The target is a rhodanese domain-containing protein from Neopterygii.

Target sequence: MASSDKEISYSDLKALLAKGSGLVVDVRSKEEVDRGRIPGSIHIPVENVESDMSLDTSEFQSKFGVVKPSLDSSELVFHCQVGRRGAVATEKARGLGFKNARNYAGGYREWSEKGACPSGWGRCSTRPPG

Starting binder sequence: NPLNQIRMWLREGMIDSAEDMLEIMRGRKLSGAQRRRYNRLYRIFRPKRRVYKRRKAREKFLQNQ

Backbone model:
């Protein structure tokens, strides 16, 4: 129960991205995304999640350049900066029928911190980039 | 340090990020010094949020025309 069925860990998110079969949706504002994003993610601001996830398959693919996930997909992940908006987006998607949508609660904050420190230590400000 | 992060986000105009962290920290136990700093950041945040939300609402309205 440490990891709920509504959340995905950093490690599992990395594995999902490496597979290339899932969809990761960044629900932050444009201003936040312009400063950096998780590679491979698409951008749907949290306020647009209901409308954009309601697009039919062809409209979704035209708009985002990727295949719309099925309602049963277990590889649909939402995230924001620190987890709060990602949880909102996940619940909106689940209300539309995406029963297995999950929130990356660590958000871009955790992603960027761990990406800057591949060894798993919490800080790299004066330690190696090595 | 979340309080440093909030300060930086407010300076950079990242109002949504700052709001999320302020709400998360509202429920935490803070030392007296941390509480005073939180309260100062919240006072800076409120007017910035008001301006930001007004701007976003206008942008959405224009986008829908």
């Amino acid at each position: 129960m440490a990891s709920s069925d509504k959340e995905i860990s950093y490690s599992d998110l990395k594995a999902l991205l490496a597979k290339g079969s899932g969809l990761v949706v960044d629900v932050r504002s444009k201003e936040e995304v312009d400063r950096g994003r998780i590679p491979g993610s698409i951008h749907i601001p949290v306020e647009n999640v209901e409308s954009d996830m309601s697009l039919d398959t062809s409209e979704f693919q035209s708009k985002f350049g990727v295949v719309k996930p099925s309602l049963d997909s277990s590889e649909l992940v939402f995230h924001c900066q620190v987890g709060r908006r990602g949880a909102v987006a996940t619940e909106k998607a689940r209300g539309l029928g995406f029963k297995n949508a999950r929130n990356y609660a660590g958000g871009y904050r955790e992603w960027s911190e761990k990406g800057a420190c591949p060894s798993g230590w919490g800080r790299c400000s004066t330690r190696p980039p090595g | 340090n979340p309080l440093n992060q909030i300060r930086m986000w407010l300076r950079e105009g990242m109002i949504d990020s700052a709001e999320d962290m302020l709400e998360i920290m509202r429920g935490r136990k803070l030392s007296g010094a941390q509480r005073r700093r939180y309260n100062r950041l919240y006072r800076i945040f409120r007017p910035k949020r008001r301006v930001y939300k007004r701007r976003k609402a206008r942008e959405k309205f224009l986008q829908n025309q």

All structures and binding effects described here are computed predictions, and none has been measured.

The first step puts arginine in place of the binder's Lys29, and predicted affinity is essentially unchanged. Position 29 lies in a loop, where neither side chain keeps up any contact with the target. The replacement also preserves the positive charge, so the target probably sees little difference. The starting design remains the parent sequence, the one on which the next variant is built.

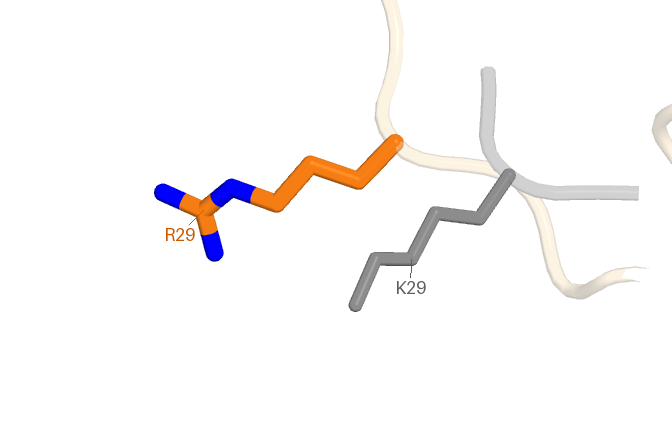
Arginine (orange) in place of the binder's Lys29 (gray), with no target residue, which would appear in blue, near enough to be drawn. In every panel, a dashed line is a polar contact in that particular model; the text follows the consensus of the predictions, so the two can differ.

With glutamate in place of Asp16, in the binder's second helix, predicted binding is stronger. The aspartate sits near the target's Glu32, a like charge, and forms no salt bridge. Glutamate is still near Glu32, and near the target's Glu47 too, but it gains a salt bridge to the target's Arg85. Its extra methylene group probably supplies the reach for an attraction that outweighs the repulsion. Glu16 is carried forward.

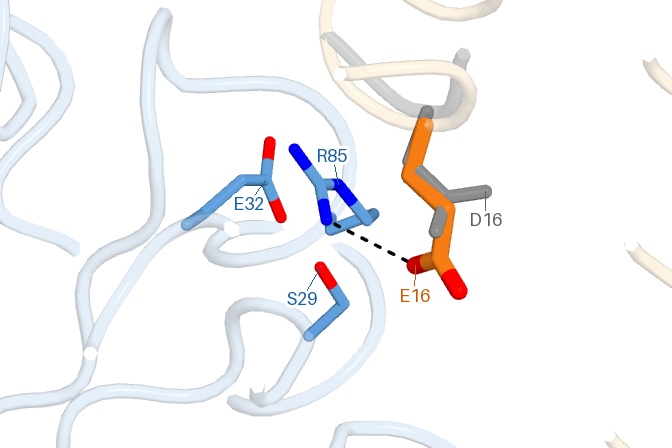
Glutamate in place of the binder's Asp16, with target residues Ser29, Glu32 and Arg85.

Methionine in place of Asp20, one turn along the same helix, gives a much lower predicted affinity. In the parent sequence, Asp20 rests against the target's Arg84 and Arg85 and forms salt bridges with them. The variant cannot be placed on the target reliably, so its contacts are unknown, but an uncharged thioether has no way to make those ionic bonds. Asp20 stays.

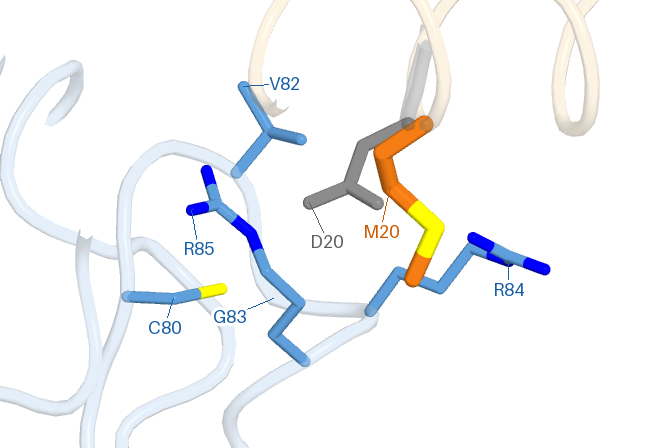
Methionine in place of the binder's Asp20, overlaid on the parent's pose, with target residues Cys80, Val82, Gly83, Arg84 and Arg85.

The next step combines methionine in place of the binder's Glu12 with isoleucine in place of its Tyr52, and the modelled interface deteriorates sharply. Glu12, in the first helix, forms a salt bridge with the target's Arg35, while Tyr52, in the third, only grazes the target's Ser29 and Glu31. No dependable binding arrangement emerges for the variant. Losing the salt bridge is a plausible cause, but the effects of the two replacements cannot be separated. Neither is kept.

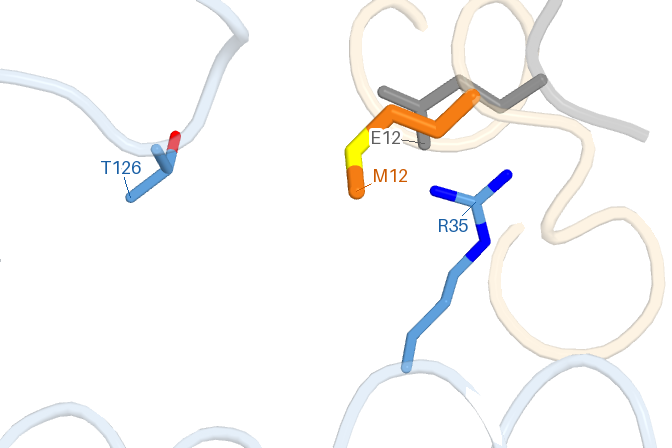
Methionine in place of the binder's Glu12, with target residues Arg35 and Thr126.

A design with lysine in place of Asp20 is expected to be a far weaker binder. Its position on the target is uncertain, but the chemistry suggests an explanation. The carboxylate that pairs with the target's Arg84 and Arg85 gives way to a positive amine, which those arginines should repel. The parent sequence is retained.

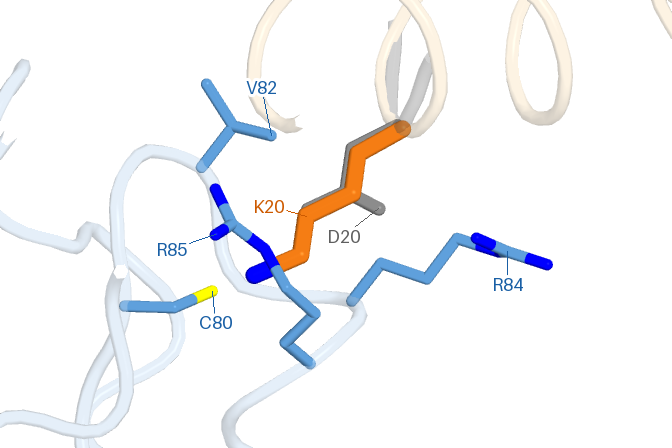
Lysine in place of the binder's Asp20, overlaid on the parent's pose, with target residues Cys80, Val82, Arg84 and Arg85.

Histidine in place of the binder's Met14 makes predicted binding much weaker. From the loop between the first two helices, methionine lies against the target's Glu31, Glu32 and Arg35. Even charged residues have hydrocarbon stems, and a flexible, nonpolar side chain can settle along them. A stiffer, more polar ring may fit that surface poorly, although the variant yields no trustworthy complex in which to check. Met14 stays.

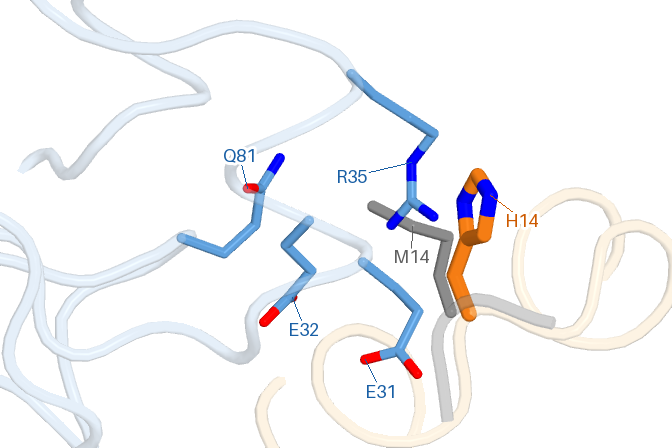
Histidine in place of the binder's Met14, with target residues Glu31, Glu32, Arg35 and Gln81.

Lysine in place of Arg58, in the binder's third helix, leaves predicted affinity about where it was. Neither residue makes a lasting contact with the target, and the charge is conserved. The neighbouring Glu59 now comes near the like-charged Glu31 of the target, with no evident cost. The replacement is not adopted.

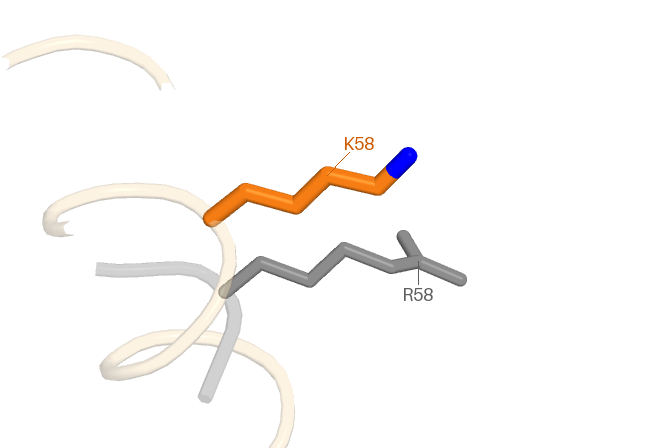
Lysine in place of the binder's Arg58, with no target residue close enough to show.

With tyrosine in place of the binder's Asp20, predicted affinity is far lower. An aromatic ring can stack against arginine, but here that possibility does not appear to make up for the aspartate's salt bridges to the target's Arg84 and Arg85, and the variant finds no well-defined position. Methionine, lysine and tyrosine are all larger than aspartate and all lack its negative charge, so size, charge or both could be responsible. Asp20 is kept.

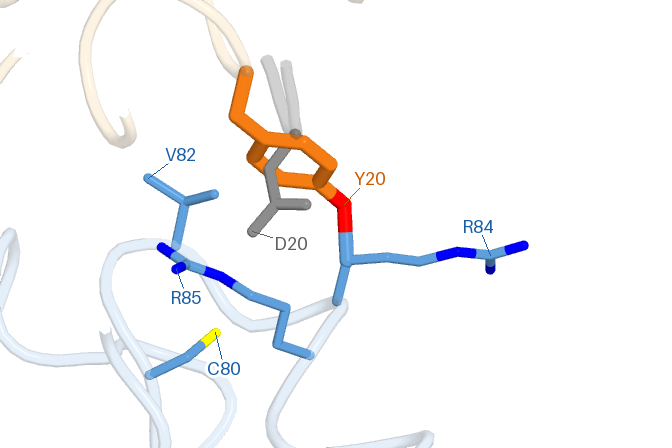
Tyrosine in place of the binder's Asp20, with target residues Cys80, Val82, Arg84 and Arg85.

The following step places tyrosine where the binder has Glu12, and predicted binding is weaker. The salt bridge with the target's Arg35 gives way to a glancing contact with the same residue, and the binder's Glu59 moves near the target's Glu31. Because Glu12 is replaced alone here, this is more direct evidence that its charge pairing matters, though it does not reveal what Tyr52 contributes. The parent sequence stands.

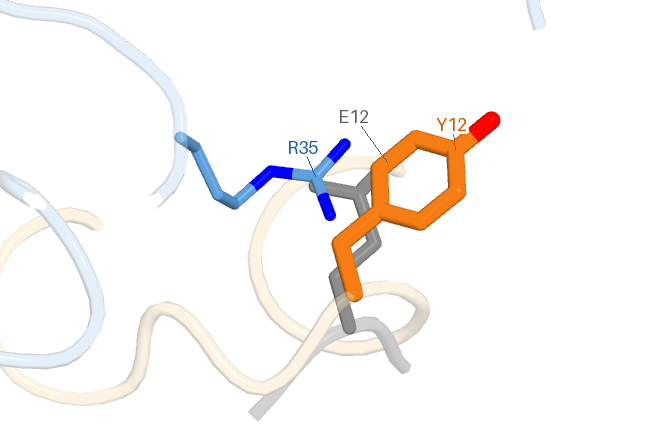
Tyrosine in place of the binder's Glu12, with target residue Arg35.

Tyrosine in place of Glu16, together with glutamine in place of Tyr52, is expected to give a much weaker binder. In the parent sequence, Glu16 bridges to the target's Arg85 despite the nearby acids Glu32 and Glu47, and Tyr52 brushes the target's Ser29 and Glu31. The variant's contacts cannot be assigned with confidence. Removing the carboxylate may explain the drop, but both variants that alter Tyr52 fare badly, so a role for that residue cannot be excluded. Both replacements are dropped.

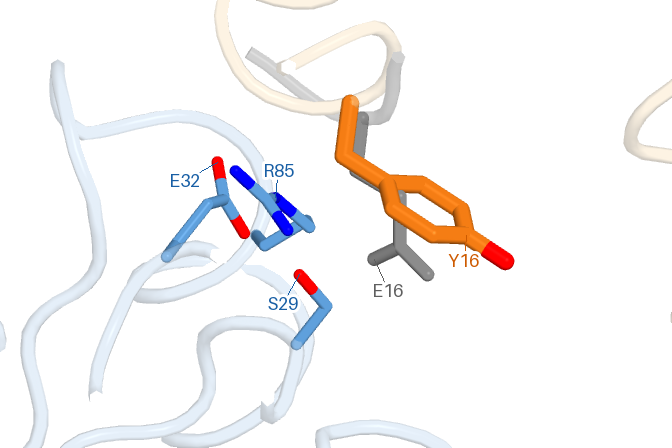
Tyrosine in place of the binder's Glu16, with target residues Ser29, Glu32 and Arg85.

When the binder carries glutamate in place of Pro2, the modelled interface improves. Neither residue touches the target consistently, so the contacts do not explain the gain. Position 2 is at the start of the first helix, where a negative charge can interact favorably with the helix dipole, and an added acid might also suit the arginine-rich site from a distance. Both ideas are conjecture. Glu2 joins the parent sequence.

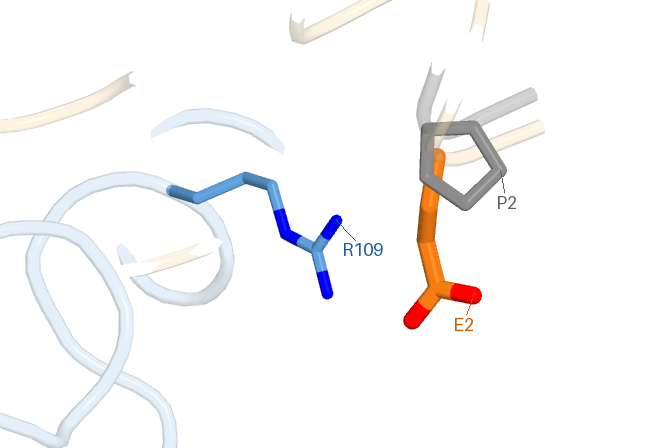
Glutamate in place of the binder's Pro2, with target residue Arg109.

The next step pairs aspartate in place of the binder's Gln5 with arginine in place of its Lys29, and predicted affinity is higher. Gln5, in the first helix, has no regular partner, whereas Asp5 forms a salt bridge with the target's Arg109. The binder's Trp9 and Met21 also gain contact with that arginine, perhaps because the bridge holds it in position. Arg29 still does not engage the target and made no clear difference alone in the starting design, so Asp5 is the likelier source of the gain. Both replacements are carried forward.

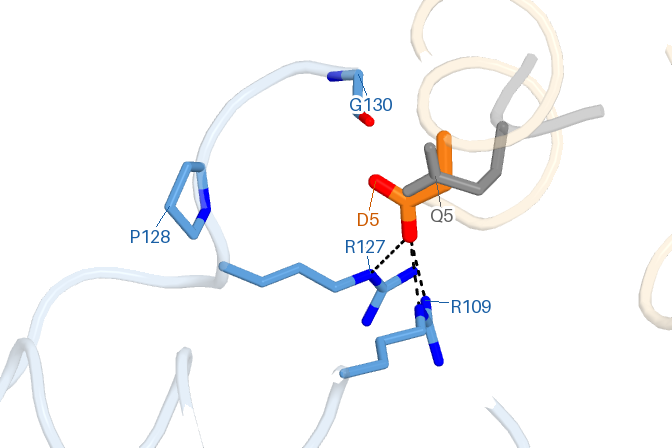
Aspartate in place of the binder's Gln5, with target residues Arg109, Arg127, Pro128 and Gly130.

Lysine in place of Asp20, now tried on this updated parent sequence, makes predicted binding far weaker. As before, the aspartate paired with the target's Arg84 and Arg85 is lost, and no reliable complex is modelled. The gains made elsewhere in the binder apparently cannot offset a reversed charge at this spot. Asp20 remains.

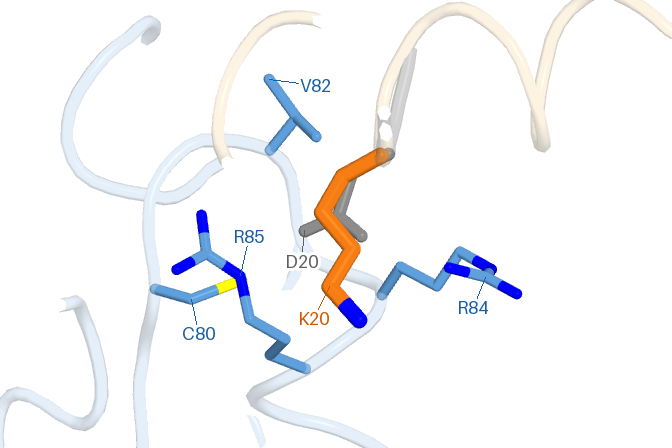
Lysine in place of the binder's Asp20, overlaid on the updated parent's pose, with target residues Cys80, Val82, Arg84 and Arg85.

A binder with aspartate in place of Asn4 is expected to bind about as well as its parent. This first-helix position holds no persistent contact with the target in either form. The result suggests that adding negative charge near the start of the helix is not enough in itself, and that its exact location matters. Asn4 is retained.

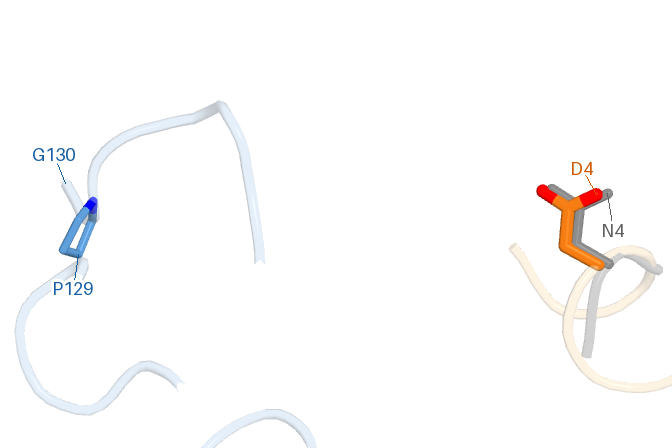
Aspartate in place of the binder's Asn4, with target residues Pro129 and Gly130.

Arginine in place of the binder's Asp5 lowers predicted affinity. The new side chain still lies against the target's Arg109, but as a like charge, and it forms a salt bridge with the target's Glu113 instead. Meanwhile, the binder's Trp9 and Met21 lose contact with Arg109, and its Ile24 loses contact with the target's Arg84. The new bridge seems too little to repay the repulsion and the lost packing, so Asp5 stays.

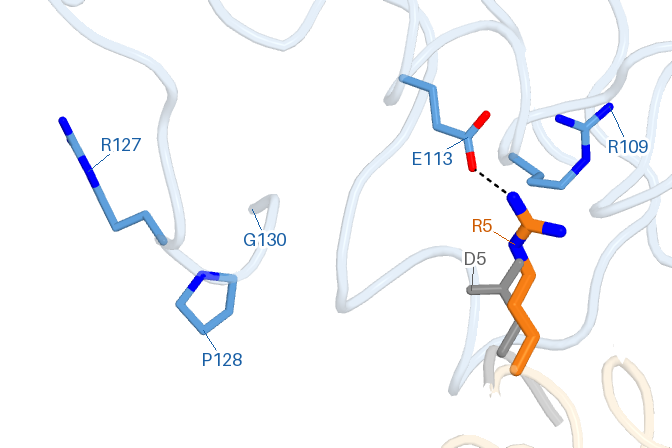
Arginine in place of the binder's Asp5, with target residues Arg109, Glu113, Arg127, Pro128 and Gly130.

With glutamate in place of Met21, in the binder's second helix, predicted binding holds level. Methionine nestles against the target's Val82 and Arg109, while glutamate gives up that packing for a salt bridge to Arg109. The two kinds of interaction appear to be of similar value here, and the parent sequence keeps Met21.

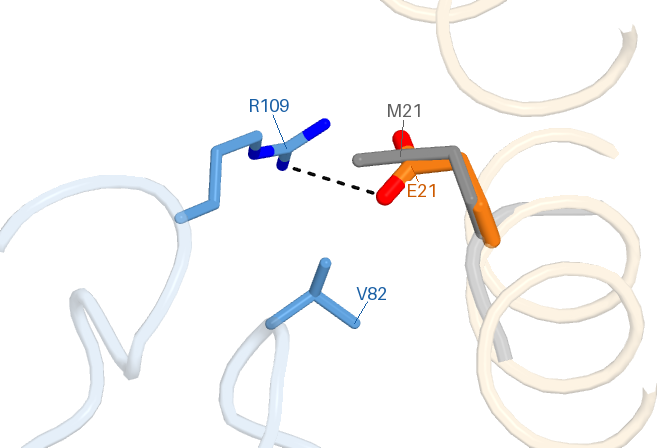
Glutamate in place of the binder's Met21, with target residues Val82 and Arg109.

The best design overall has glutamate in place of Pro2, aspartate in place of Gln5, glutamate in place of Asp16 and arginine in place of Lys29. Its predicted affinity is far higher than that of the starting design, and its interface is modelled with confidence.

Final binder sequence: NELNDIRMWLREGMIESAEDMLEIMRGRRLSGAQRRRYNRLYRIFRPKRRVYKRRKAREKFLQNQ

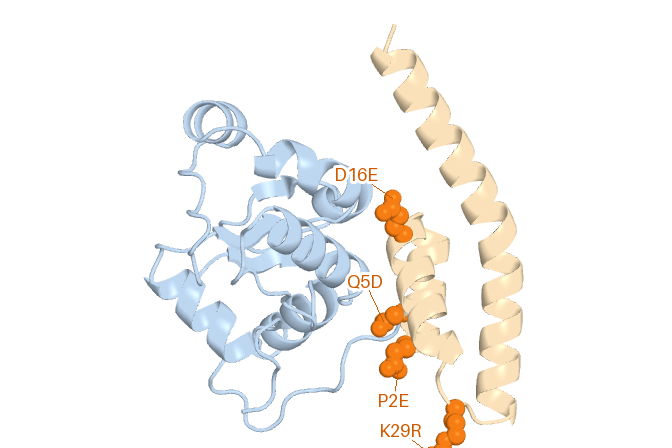
The whole final complex, with the target in pale blue, the binder in pale orange and the side chains that differ from the start as orange spheres.

The predictions favor a binder that meets this target's arginines with well-placed acids. On the binder's second helix, Asp20 pairs with the target's Arg84 and Arg85, and position 16 does better with glutamate, which reaches Arg85, than with aspartate. On the first helix, Glu12 pairs with the target's Arg35 and Asp5 with its Arg109. Glutamate is also preferred to proline at position 2, for reasons the contacts do not show.

Around these charges, the predictions favor methionine over histidine at binder position 14, against the target's Glu32 and Arg35, while position 21 accepts either methionine or glutamate. In the final model, the binder's nonpolar Trp9, Met21 and Ile24 gather around the target's Val82. Its Ser17 hydrogen-bonds to the target's Glu32, its Glu23 leans on Arg84, and its Arg55 and Lys56 form salt bridges with Glu31. Positions 9, 17, 23, 24, 55 and 56 are never varied, so their value is inferred from the structure alone.

The predictions argue most strongly against a larger neutral or positive residue at binder position 20 and against histidine at 14. They also disfavor arginine at 5, tyrosine at 12, and removing the acid at 12 or 16 while also replacing Tyr52. Conservative replacements at positions that do not engage the target, such as 4, 29 and 58, are expected to change little.